Mutating a minibinder against a bacterial PIN domain

A phenylalanine at the end of a helix, just ahead of a proline-containing loop, is the landmark of this site on a bacterial PIN domain-containing protein. Nothing here is measured: the structures are modelled, and each effect on binding is a computed judgement of the predicted interface.

Target: MKYLLDTHTLLWTLISTKKLSVNSKNLLFNPNLEIFISSITLWEISLKFNLGRLNLKNKKPDGIPDAVLKMGFGILDLDYNTASSFYKLPIIKNKDPFDRMLAWQAIRENYTLLSKDKGFDDYSSFGLKRLW

Starting 88-residue binder: GHFAEVRPELAAFYAKMTPEQREAFNRFVFEGDAEGRRRLIALLLRAARETGQFDEEEVDQIKLLARGVAKDGTPEDKEELRRQLEAV

This is the structural model for those sequences.
């Protein structure tokens, strides 16, 4: 089973693990599980940092790939078929393109999303799985 | 995998570990021992709760870095890292 972090889960893993649930920590610390982050999330973080809307303390977005690789996480690129098929995911409540693209990647490529945000459950009928 | 930056940070944590913590770490990370992993977690939790040797964030970062080596370290990476850690 493959797990994909959303933006907040990634940031909390990097700089504030006390905000992770006990279940999420147990998954994240287990070396037998496949844990991933998305380039979509890296793009979102870099954009929000540039806009002054994200505090990484004394770190910068371009240091994140190395940090997650050192934890044994994988990094997903956005497959062009996933990107071009994104229109098939209906707009429901959340219009945030980063969240919706991440959800679509998880659905198409069969990842379970690690996210505290119950708003992702709006996509359960389209195949999105979420744990927290 | 690339563990060059992992080594400095992990070495700093390892230098502060007790002999019991280091043994559990070595069993988990270098020997793939599930009992070593469970023991390391228990020892680090006691260290955070009872003595303050590490705070809870540090314990979690140790676990994440240890996971990385255990999961993705090649035998060559692990042998070299073990040699470096035993020298601290």

That phenylalanine is target F29, and the binder lays D60, K63, L64 and R67 of its fourth helix against it. Binder D60 also pairs with target K25, while binder R67 hydrogen bonds to the target backbone at L28, N30, L33, M71 and G72. The binder's first helix rests on target K70, and its second and third reach target P31. Each round mutates the current lead, meaning the best design so far.

Round 1 makes K63D, R67Y and D72N, all in helix 4, and is predicted to impair binding severely. Binder K63 lay against target F29, R67 held the backbone hydrogen bonds, and D72 only grazed the target. The variant cannot be placed reliably, so its contacts are unknown. Tyrosine could hardly reproduce arginine's bonding, which is a plausible cause, though the mutations are not separated.

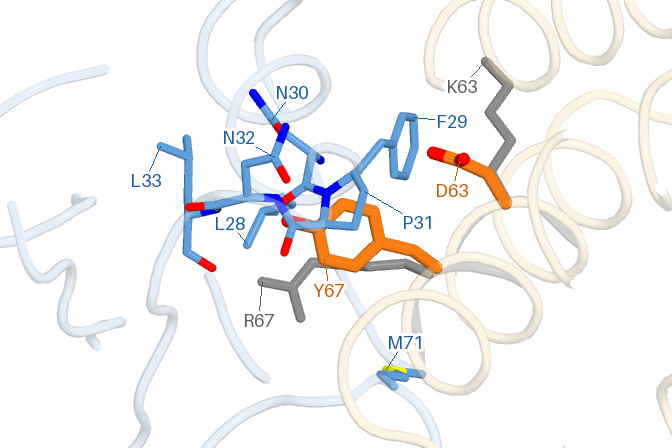
R67Y and K63D overlaid on the earlier pose near target F29, P31 and M71, with old side chains gray, new ones orange and target residues blue. Throughout, dashed lines are the polar contacts of just the one model drawn; a bond that most other predictions lack is treated as absent in the text.

Round 2 pairs D60A with D72S, and predicted binding suffers badly. Alanine at 60 still touches target T17 and F29, but loses the hydrogen bond to T17 and the salt bridge to K25. Serine at 72 gives up only a marginal contact, so the missing carboxylate at 60 is the likelier explanation.

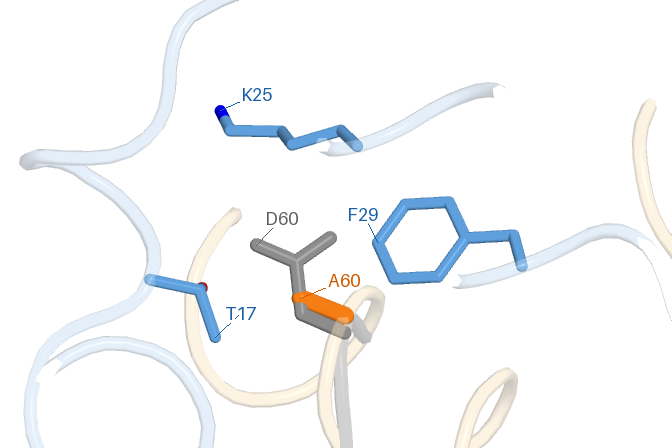
D60A beside target T17, K25 and F29.

In round 3, H2A, Q61A and L64F are predicted to impair binding greatly. Phenylalanine keeps the leucine's contacts with target T13, F29 and M71 and adds L28. However, alanine at 61 drops a hydrogen bond to the backbone of target T13, and binder E57 loses its hold on target S16 and T17. Position 2 stays peripheral. The lost bond may matter, or the bulkier ring may shift helix 4.

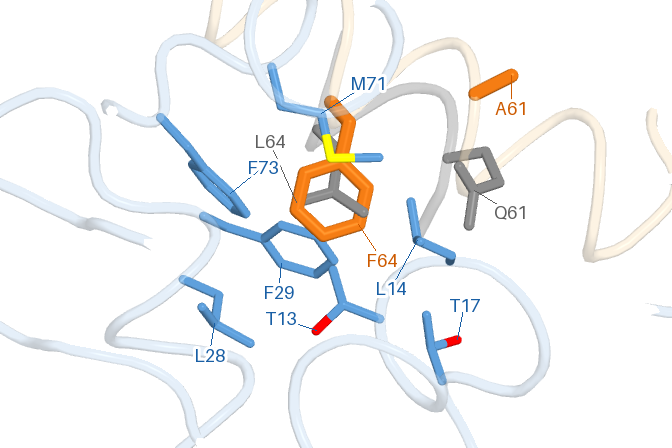
L64F and Q61A near target T13, L28, F29 and M71.

Round 4 tries H2I in helix 1 and I41T in helix 3, which together are predicted to improve binding. The histidine only brushed target K70, and neither new side chain touches the target consistently. Elsewhere, binder R37 gains contact with target N30, and binder D60 settles against target K25. These small shifts don't really explain the gain. Both mutations carry forward in the current lead.

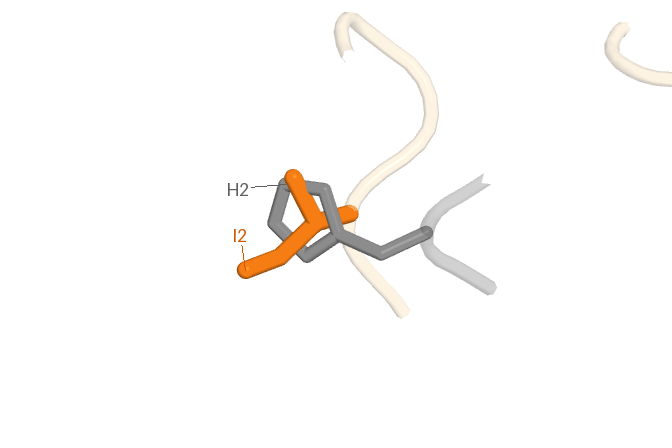
H2I, with no target residue near enough to be drawn.

Round 5 combines E5L, R37M and D72S, leaving predicted binding about the same. Leucine at 5, in helix 1, removes a negative charge near target D66 and lies against D66 and K70. Methionine at 37, in helix 3, gives up target N30 and P31 and just skims F29, while position 72 remains marginal. Gains and losses may cancel, and the current lead stays. Since D72S is tolerated here, D60A looks more suspect in round 2.

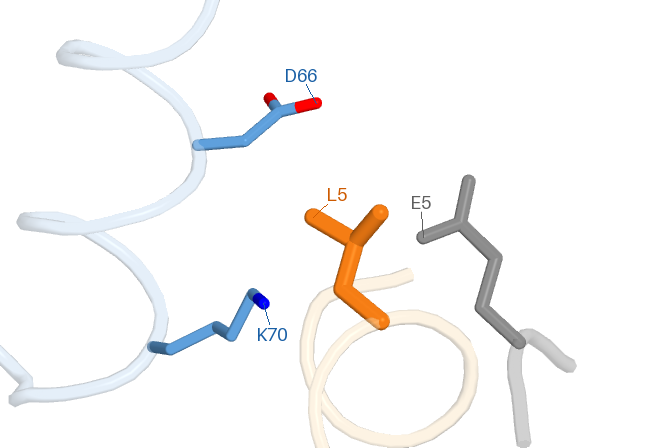
E5L beside target D66 and K70, with the old binder overlaid on the new pose.

Round 6 brings R7Q, E57Q and R67H, and a large impairment of binding is predicted. Glutamine at 57 keeps the glutamate's contacts, and glutamine at 7 leans on target K70. Histidine at 67 retains backbone bonds to target N30 and M71, but loses those to L28, L33 and G72, along with contact to F29, I35 and F73. It probably lacks the reach and spread of hydrogen bond donors that suit arginine to this spot.

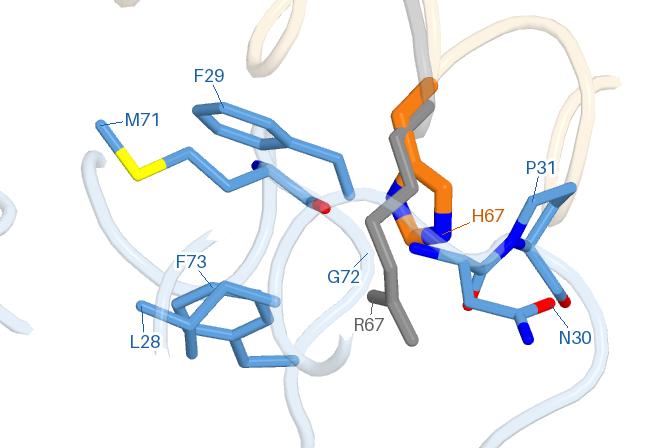
R67H among target F29, N30, P31, M71 and G72.

R37F and D72I, in round 7, are predicted to impair binding. The phenylalanine leaves target N30 and P31 and hardly reaches F29. The isoleucine now presses on target G72, while binder R67 loses contact with target I35. Either substitution could be disturbing the fit around that arginine.

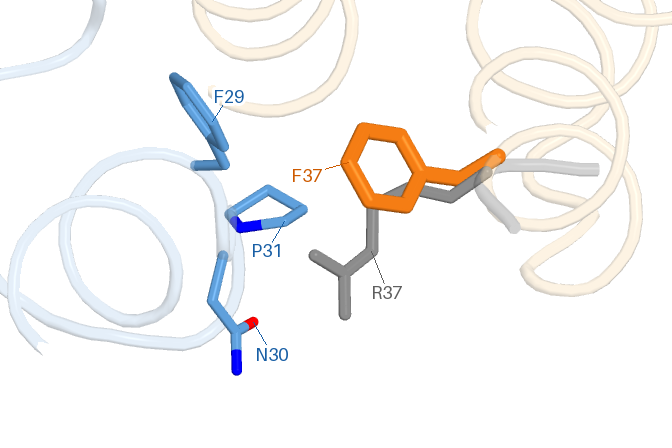
R37F near target F29, N30 and P31.

Round 8 substitutes F28V and L64V, with binding predicted to be far weaker. Binder F28, in helix 2, covered target P31, and binder L64 sat among target T13, L28, F29 and M71. No dependable bound arrangement emerges. Valine is shorter than both and less comfortable in a helix, so poorer hydrophobic filling or a less stable fold could be responsible.

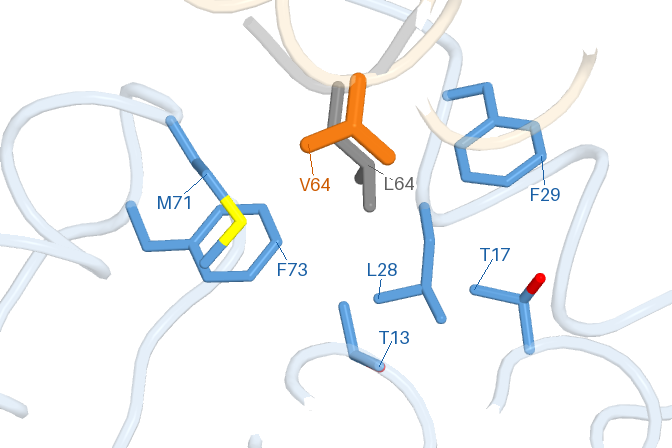
L64V facing target T13, L28, F29 and M71.

With F28L, G68S and K71D, round 9 is predicted to impair binding heavily. Binder F28 and K71 both touched target P31, and binder G68 lay just within reach of target K70, M71 and G72. Again the variant's placement is too uncertain to read. Serine might crowd the close approach of helix 4, or the other changes might uncover the proline.

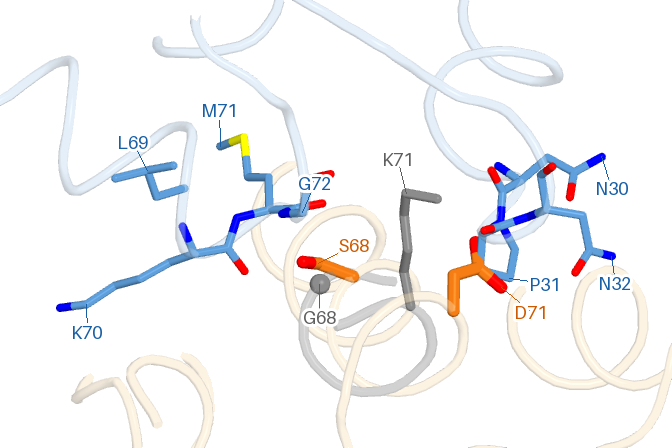
K71D and G68S overlaid on the earlier pose near target P31, M71 and G72.

Round 10 introduces E57D, K63M and G73A, which are predicted to improve binding greatly. The shorter aspartate loses the hydrogen bonds to target T17, and alanine at 73, in a loop, makes no lasting contact. Methionine at 63 lies on target F29 as lysine did, but an uncharged, flexible side chain may suit the aromatic ring better. Binder E5 also gains a salt bridge to target K70, and binder R37 trades target P31 for F29. No single mutation can take the credit, and all three join the current lead.

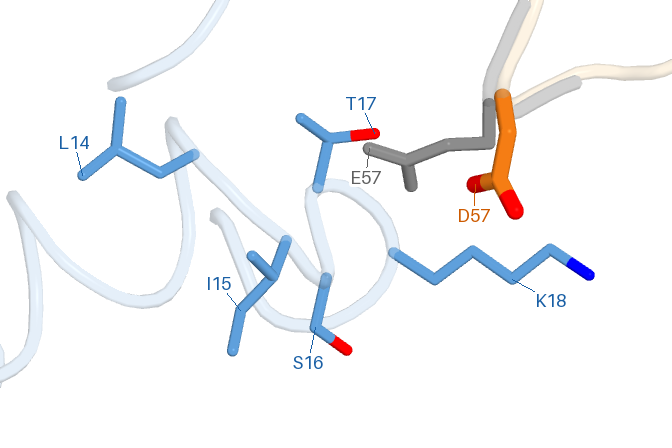
E57D beside target S16, T17 and K18.

For round 11, E5M and M63Y, the prediction is sharply impaired binding. Methionine at 5 touches target D66 and K70 but cannot keep the salt bridge, although binder E9 picks one up with that lysine. Tyrosine still meets target F29, yet binder R37 loses that ring and binder L64 loses target L28. Crowding by the tyrosine is a reasonable guess, since E5 was replaced without net cost in round 5, though it had no salt bridge then.

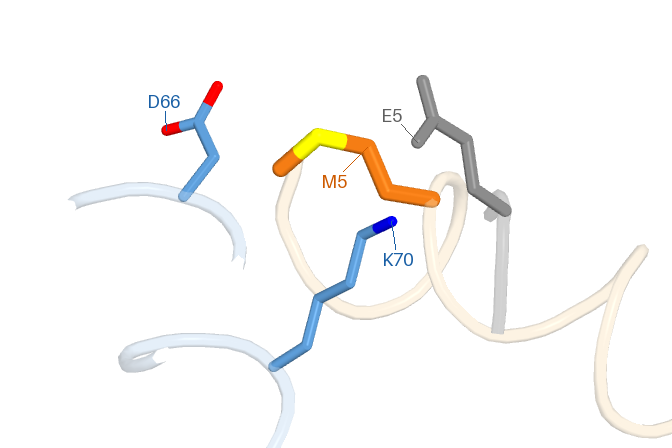
E5M next to target D66 and K70.

Round 12 puts L65Q and D72I into helix 4 and is predicted to impair binding. Position 65 loses a faint touch on target K70, and the isoleucine again meets target G72. Helix 1 appears to loosen, with binder I2 leaving target L69 and binder E5 leaving target K70. D72I has now featured in two setbacks, though never alone.

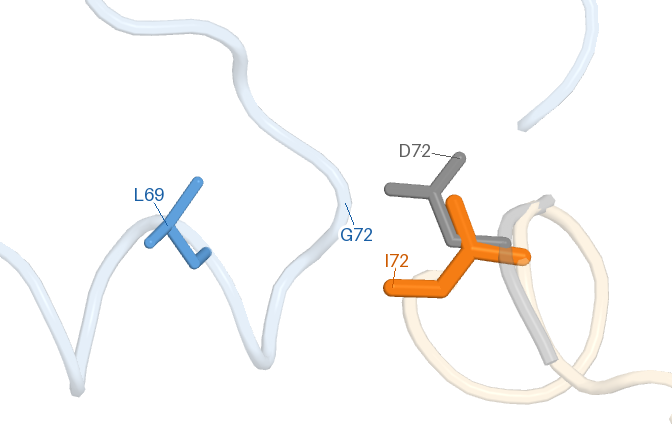
D72I near target L69 and G72.

E5P, D60E and L64E make up round 13, where binding is predicted to be drastically impaired. The replaced residues held salt bridges to target K70 and K25 and the hydrophobic contact around target F29. There is no trustworthy model of the new complex. Burying a charge at 64 is probably costly, and proline may also distort helix 1.

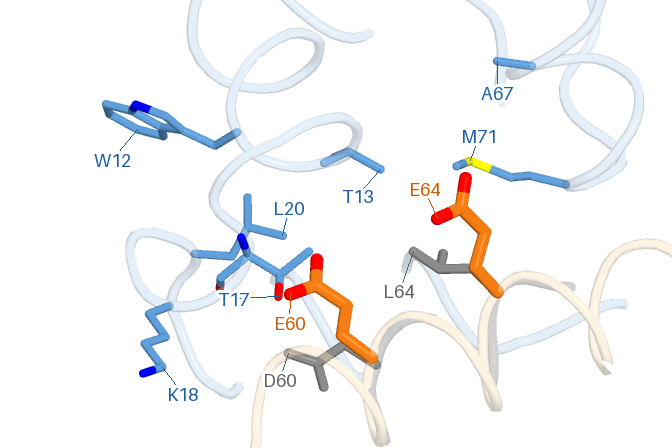
L64E and D60E overlaid on the earlier pose near target T13, T17 and M71.

Round 14 tests F28Y with D60E, and the pair is predicted to impair binding strongly. Tyrosine stays on target P31. Glutamate keeps the salt bridge to target K25 but loses the hydrogen bond to target T17, even as binder D57 gains one to that residue's backbone. Binder R37 also slips off target F29. Taken with D60A, this suggests that position 60 needs aspartate's length as well as its charge.

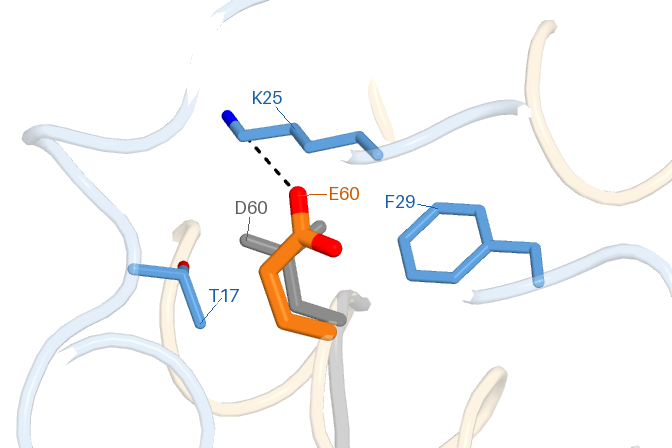
D60E among target T17, K25 and F29.

In round 15, I2V, F28Y and A70Y are predicted to impair binding. Valine keeps target L69 and K70 and adds D66, and both tyrosines touch target P31. Meanwhile binder K71 loses that proline, binder L64 loses target T13, and binder R37 moves from target F29 to P31. Extra bulk around the proline may be nudging these neighbors out of place.

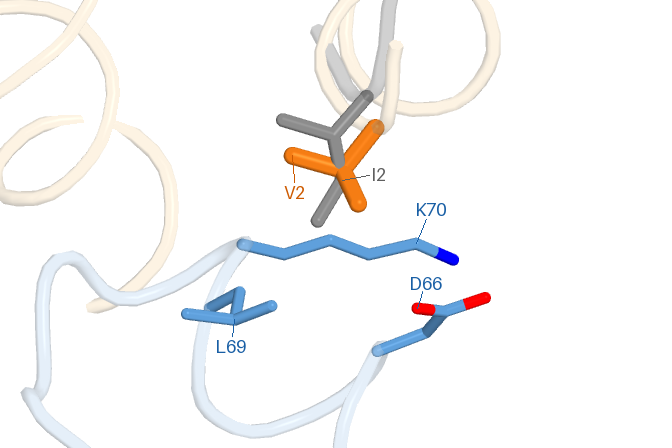
I2V beside target D66, L69 and K70.

Round 16 applies R37M, D57L and K71L, and weaker binding is predicted. Methionine keeps target F29 and N30 and adds P31, while position 57 remains at the fringe. Leucine at 71 forfeits a salt bridge to target E34 and scarcely reaches P31, which binder R67 and A70 also lose. The lysine's removal is a plausible cause, though it is not isolated.

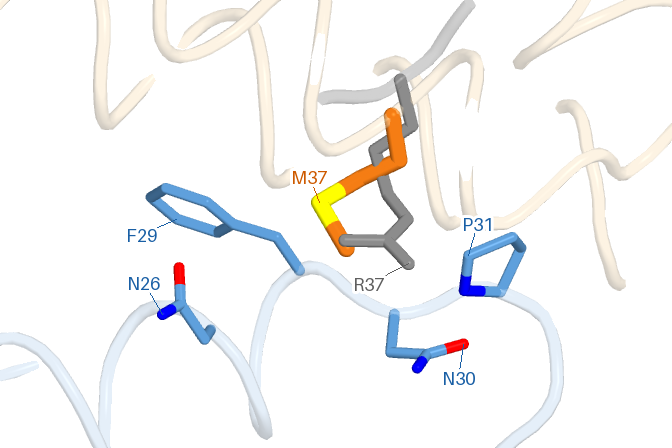
R37M near target F29, N30 and P31.

The best design overall comes from round 10. It carries H2I, I41T, E57D, K63M and G73A, has a confidently modelled interface, and is predicted to bind far better than the start.

Final binder: GIFAEVRPELAAFYAKMTPEQREAFNRFVFEGDAEGRRRLTALLLRAARETGQFDEDEVDQIMLLARGVAKDATPEDKEELRRQLEAV

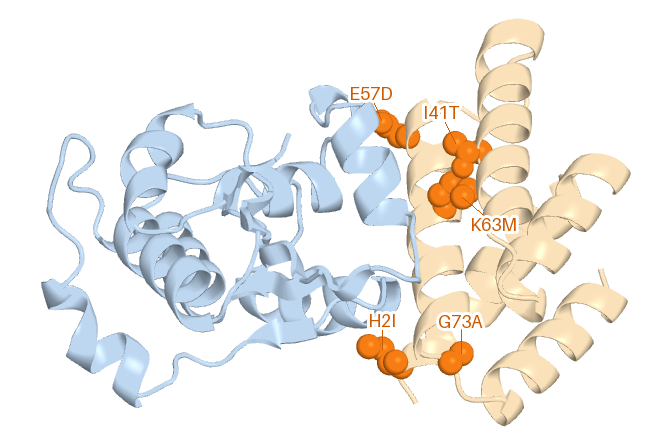
The whole final complex, with the target pale blue, the binder pale orange and side chains that differ from the start as orange spheres.

For this target, the predictions favor a helix laid across F29. On the binder, that means arginine at 67 to bond with the target backbone, leucine at 64 to fit among target T13, L28, F29 and M71, and aspartate at 60 to engage both target T17 and K25. Methionine at 63 appears to suit the aromatic ring. Around this core, they favor binder F28, A70 and K71 against target P31, with salt bridges from binder K71 to target E34 and from binder E5 to target K70.

Because every round changes several residues, these preferences are inferences. With that caution, the predictions favor avoiding ring side chains in place of binder R67, a change of size or charge at 64, a shorter or longer residue at 60, isoleucine at 72, and tyrosines crowded around target F29 and P31.